Student: The target is a histidine kinase from Novosphingobium sp., possibly just one domain: MDEDTAELVSHLCTRIGIIMEDASVVALTLGSSDAEQRADGLQQLERSAMQISRLLQAALALHEGGRPELDHPT

The starting binder is: MKKEEKKEILEEVKKIMVKREKHKGKKGGKKVKNKKDVKRIEELIERIDEIDEKFKELIKSDDDENYKYLYAIISFHLAMIKSMLETLLKA

Modelled complex:
């Protein structure tokens, strides 16, 4: 994988980590939330999961596209 | 991985563990009994499992182990979020 592609994948994974950290904070507060706050927190978790899934799909696509061929039996 | 990048990641993990300890001590969590909310939480758990599987796929294909440390952090977060959601379901 070339250096530019590897850097882009790394940035996507870092972004995923940031979103995941924020989602962890939301998840930790759900137990002490009232019904309205819990609904808002669940909605935020749903949005975070969608964002992470999209970023991860992009990272996988870039990694596969730039990766050397796997072992080939000869 | 650079020393400075590793230090930043470790400091971030420390912050998360301190915050988790604080919330753990404030546990007054109520079981979620609304059937609509239970389904939302179950679907979130399924999505978290899917994200974890996809991330493992990325790490498995990472021959140079470029993302191993970052995955450890992300895997920790996924496990923590899933645990909190399961706690809401069980009471």
């Amino acid at each position: 994988m070339d250096e530019d592609t590897a850097e882009l994948v790394s940035h996507l994974c870092t972004r995923i980590g940031i979103i995941m950290e924020d989602a962890s904070v939301v998840a930790l507060t759900l137990g002490s939330s009232d019904a309205e706050q819990r609904a808002d927190g669940l909605q935020q978790l749903e949005r975070s999961a969608m964002q992470i899934s999209r970023l991860l799909q992009a990272a996988l696509a870039l990694h596969e596209g730039g990766r050397p061929e796997l072992d080939h039996p000869t | 991985m650079k020393k400075e990048e590793k230090k930043e990641i470790l400091e971030e993990v420390k912050k998360i563990m301190v915050k988790r300890e604080k919330h753990k001590g404030k546990k007054g969590g109520k079981k979620v009994k609304n059937k609509k909310d239970v389904k939302r939480i179950e679907e979130l758990i399924e999505r978290i499992d899917e994200i974890d599987e996809k991330f493992k796929e990325l790490i498995k294909s990472d021959d140079d182990e470029n993302y191993k440390y970052l995955y450890a952090i992300i895997s920790f977060h996924l496990a923590m979020i899933k645990s909190m959601l399961e706690t809401l379901l069980k009471a």

Tutor: All structures here are modeled, so every binding effect is a prediction rather than a measurement.

Student: Is E57Q/I81E/L85I predicted to gain or lose affinity against the starting baseline?

Tutor: It loses a great deal, and no reliable bound structure emerges. The binder's Ile81, in helix 3, lay against the target's Met20, Ala23, Ser24 and Ala27. Burying glutamate in that largely nonpolar patch is probably costly, though the milder edits could contribute.

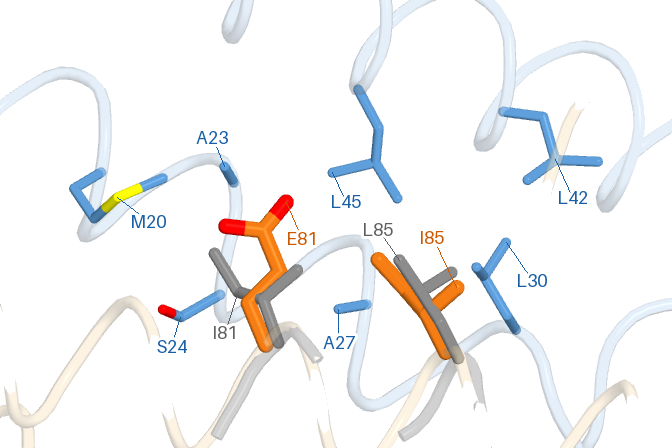
I81E and L85I near the target's Met20, Ala27 and Leu30, with old side chains gray, new ones orange and target residues blue. Each close-up shows one of several predicted models, with close polar atoms joined by dashes; the discussion ignores those that don't recur across predictions.

Student: Is modeled binding preserved, improved or reduced following D37L/E57K/L70Y?

Tutor: Sharply reduced, with no dependable pose. The binder's Asp37, Glu57 and Leu70 touched the target's Leu42, Leu60 and Cys13, respectively. Tyrosine may crowd Cys13, but nothing isolates the cause.

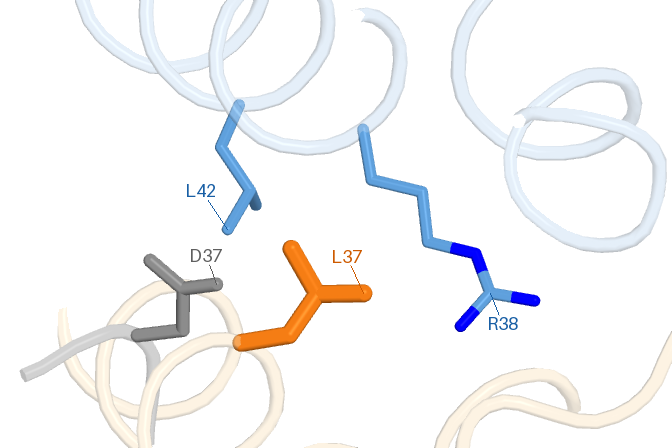
D37L beside the target's Arg38 and Leu42.

Student: Does K54M/Y67L/M84I retain less predicted affinity than the baseline?

Tutor: No, it holds more and becomes the baseline. The binder's Met54 keeps the target's Leu56 and Leu60 and adds Gln57; an uncharged chain plausibly suits those leucines. Leu67 gives up tyrosine's hydrogen bond to the target's Ala6 backbone but touches Val9 and Cys13, while Ile84 keeps Ala27 and Leu28. The credit is shared.

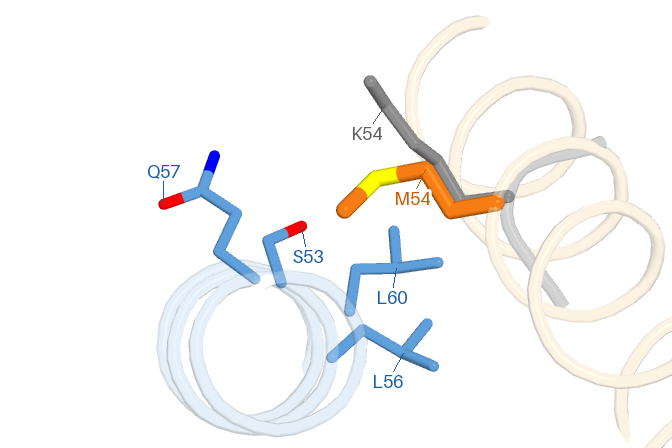
K54M with the target's Leu56, Gln57 and Leu60.

Student: Does K31R/L58I/L78V tend to improve or spoil modeled binding?

Tutor: It seems to do neither, so the baseline stands. The binder's Ile58 keeps the target's Ala59 and Leu60 but loses Val9 and His63. Val78 still reaches the target's Met20, and the loop's Arg31 makes no lasting contact.

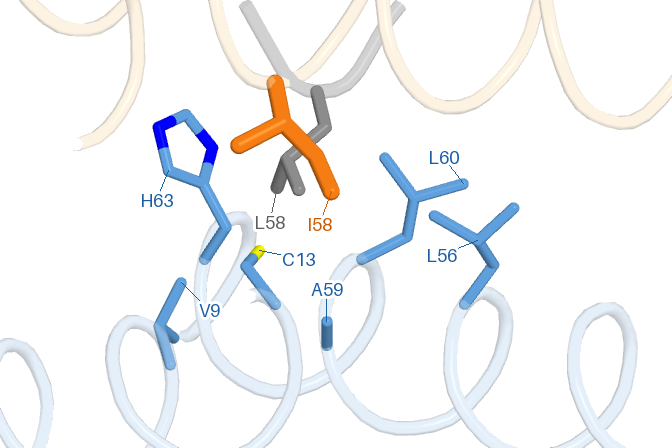
L58I among the target's Val9, Ala59, Leu60 and His63.

Student: What is the expected affinity change for E12D/L58A/L85D?

Tutor: A large decrease, without a credible complex. Alanine removes most of the binder's Leu58 side chain, and aspartate at 85 puts charge near the target's Leu30, Leu42 and Leu45. Either could hurt, and Asp12 keeps an acid where Glu12 faced the target's Glu21.

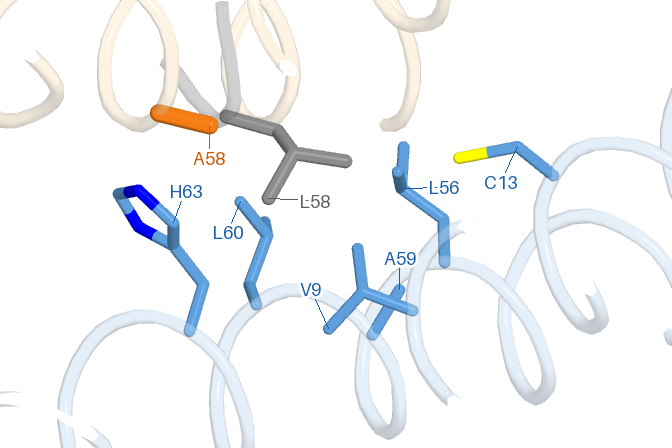
L58A with the target's Val9, Leu60 and His63.

Student: Does G28D/R47N/D62Y gain or lose affinity in the predictions?

Tutor: Neither; affinity is roughly conserved and the baseline stays. The binder's Tyr62 trades a backbone hydrogen bond with the target's His63 for wider contact with Met1, Ala6 and Val9. Asn47 loosens its hold on the target's Ala49, and Asp28 finds no regular partner.

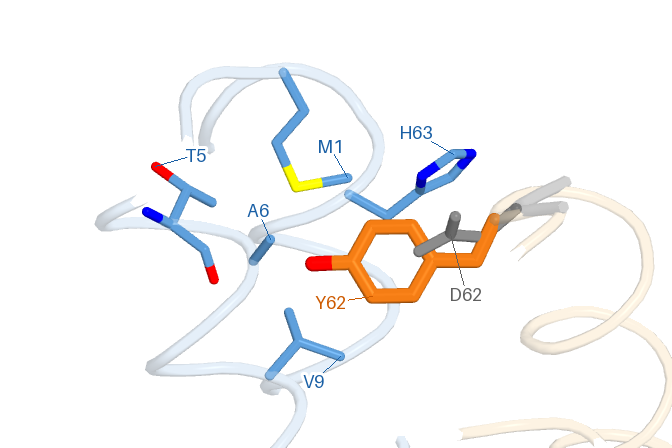
D62Y near the target's Met1, Ala6, Val9 and His63.

Student: Is predicted binding preserved, improved or reduced after E12G/D62E/M80V?

Tutor: Preserved, leaving the baseline unchanged. The binder's Gly12 removes a like charge beside the target's Glu21, and Glu62 still hydrogen-bonds to His63. Val80 loses methionine's contacts with the target's Ser24 and Leu28, so gains and losses may cancel.

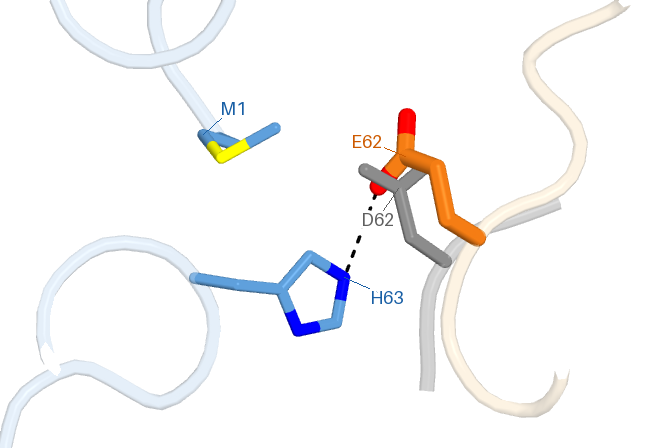
D62E beside the target's Met1 and His63.

Student: Does E5N/K30R/L70A retain less modeled affinity?

Tutor: No, about the same, and the baseline holds. The binder's Ala70 loses the target's Cys13, and Arg30 leaves Gly31 to graze Arg38. Position 5 has no stable contact either way. The lost contacts appear dispensable here.

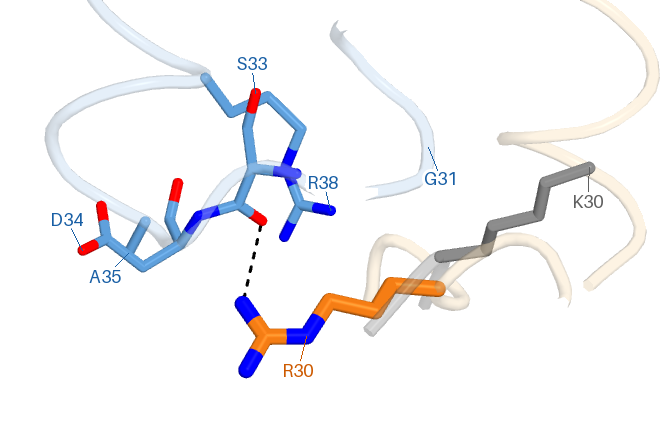
K30R near the target's Gly31 and Arg38.

Student: Would R40E/L70A/L85K be expected to improve or spoil binding?

Tutor: To spoil it badly; no convincing pose remains. L70A was just tolerated, which points toward the other edits. Reversing the binder's Arg40 removes its salt bridge with the target's Glu46, and Lys85 brings charge toward the target's leucines.

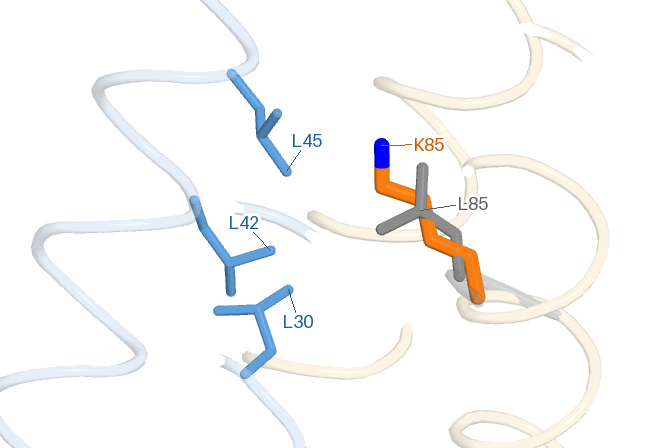
L85K with the target's Leu30, Leu42 and Leu45.

Student: What affinity change is predicted for I9M/E12A/F55Y?

Tutor: None to speak of, so the baseline remains. The binder's Tyr55 keeps phenylalanine's contacts with the target's Cys13 and Leu56 but loses Ile16. Met9 and Ala12, in helix 1, make no persistent contact.

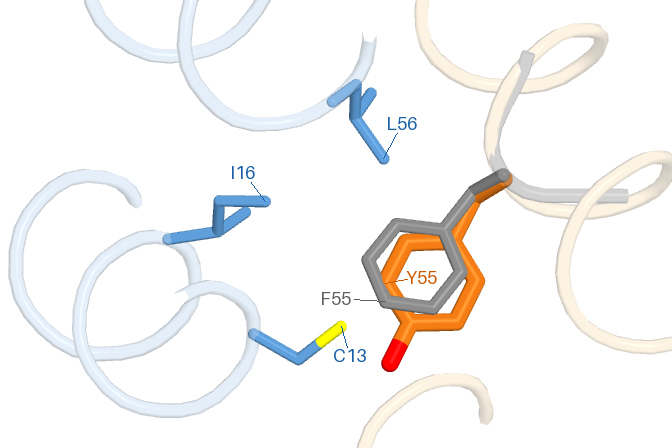
F55Y beside the target's Cys13, Ile16 and Leu56.

Student: Is K19R/G28L/H77M expected to gain or lose affinity?

Tutor: It loses heavily. The binder's His77 touched the target's Met20 and Glu21 and hydrogen-bonded to Ser24; Met77 keeps only Met20. Losing a polar partner there may outweigh the new salt bridge from the binder's Arg19 to Glu21. The loop's Leu28, like glycine, only brushes the target's Gly31.

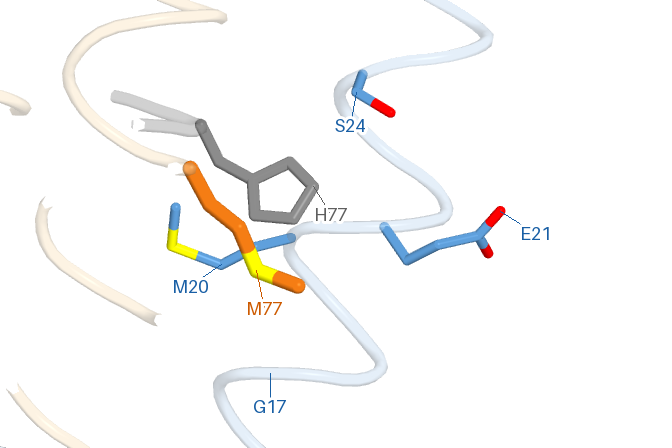
H77M with the target's Met20, Glu21 and Ser24.

Student: Is computed binding preserved, improved or reduced with E12H/F55V/L88Q?

Tutor: Improved, giving a new baseline. The binder's Gln88 exchanges leucine's contact with the target's Leu30 for a hydrogen bond to the Gly31 backbone, while the binder's Val32 and Ile41 now meet Leu30. Val55 keeps only the target's Leu56. His12 removes the repulsion with the target's Glu21, although mutants carrying glycine or alanine there brought no gain.

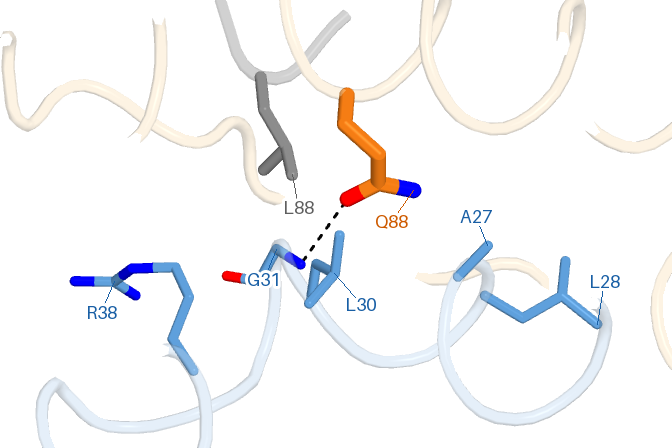
L88Q near the target's Leu30 and Gly31.

Student: Does D62E/I74L/H77K retain less predicted affinity?

Tutor: No, it holds more and takes over as the baseline. The binder's Lys77 gives up the hydrogen bond to the target's Ser24 but forms a salt bridge with Glu21, its chain lying along Gly17 and Met20. That is the likeliest explanation, though unisolated: Leu74 keeps the target's Cys13, Ile16 and Met20, and Glu62 keeps His63.

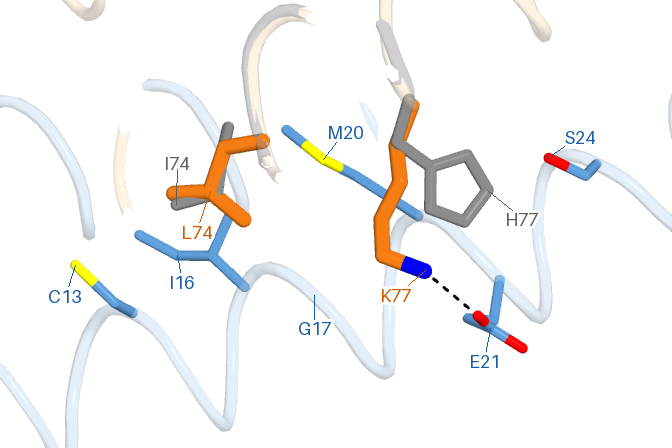
I74L and H77K with the target's Ile16, Met20 and Glu21.

Student: Does I51W/L74F/L78M tend to improve or spoil predicted binding?

Tutor: It tends to spoil it. The binder's Trp51 adds a hydrogen bond to the target's Ser53, and Phe74 and Met78 keep their predecessors' partners. However, the binder's Val32, Asp37 and Ile41 lose contacts with the target's Leu30 and Arg38, so the extra bulk may shift the fit.

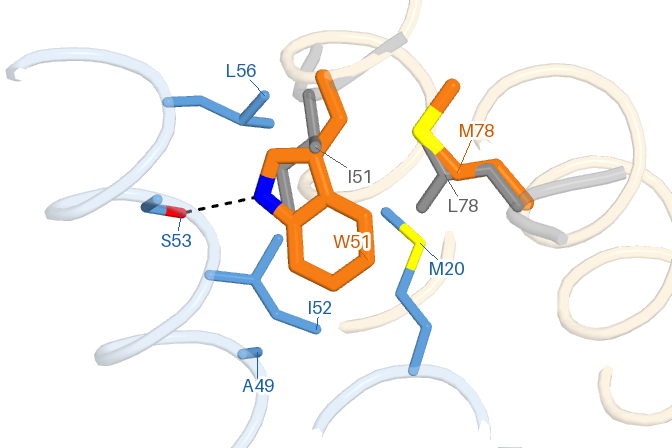
I51W and L78M near the target's Met20, Ile52 and Ser53.

Student: What is the expected affinity change for R40E/I41V/R47W?

Tutor: A large decrease. The binder's Glu40 cannot form arginine's salt bridge with the target's Glu46, and the shorter Val41 loses Leu30 and scarcely reaches Leu42. Trp47 spreads over the target's Glu46, Ala49 and Met50, apparently without compensating.

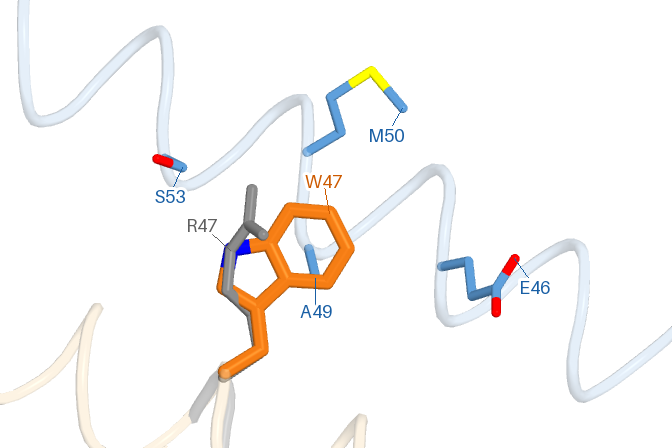
R47W beside the target's Glu46, Ala49 and Met50.

Student: Does K27N/K30T/L44N gain or lose modeled affinity?

Tutor: It loses affinity. The binder's Leu44 rested against the target's Leu45 and Glu46, which polar asparagine only skims, probably weakening the nonpolar fit. Thr30 also draws back from the target's Gly31 and Ser32, while position 27 stays off the interface.

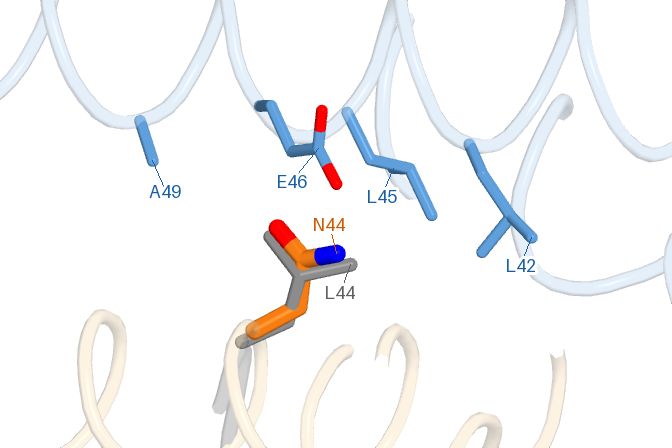
L44N with the target's Leu42, Leu45 and Glu46.

Student: Which design is best overall?

Tutor: The one combining K54M/Y67L/M84I, E12H/F55V/L88Q and D62E/I74L/H77K. It is predicted to bind far better than the start, with a confidently modeled interface: MKKEEKKEILEHVKKIMVKREKHKGKKGGKKVKNKKDVKRIEELIERIDEIDEMVKELIKSEDDENLKYLYAILSFKLAMIKSILETQLKA

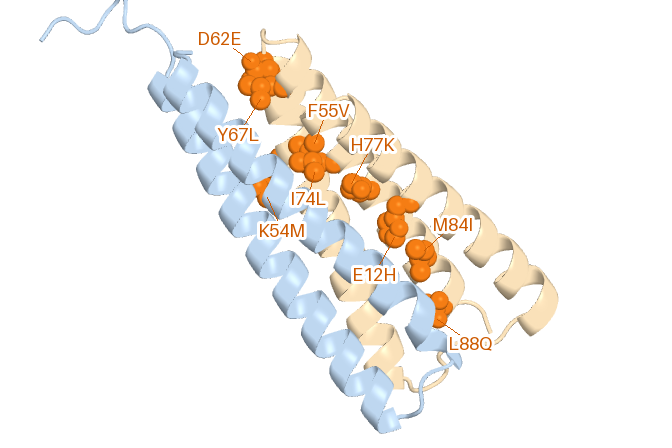
The final complex, target pale blue and binder pale orange, with side chains that differ from the start as orange spheres.

Student: What does this target want from a binder?

Tutor: The predictions favor moderately sized nonpolar side chains along two helices. In the binder's helix 2, Ile41, Leu44, Ile51, Met54 and Leu58 cover the target from Leu42 to Leu60. In helix 3, Leu74, Leu78, Ile81, Ile84 and Leu85 follow it from Cys13 to Leu28.

They also favor matched polar partners: the binder's Arg40 for the target's Glu46, Lys77 and His12 for Glu21, Asp37 for Arg38, Glu62 for His63, and Gln88 for the Gly31 backbone.

They disfavor charge at binder positions 81 and 85, an acid at 40, methionine at 77, shortened or polar replacements at 41 and 44, and combined extra bulk at 51, 74 and 78. Because the edits came in groups, each of these preferences is an inference.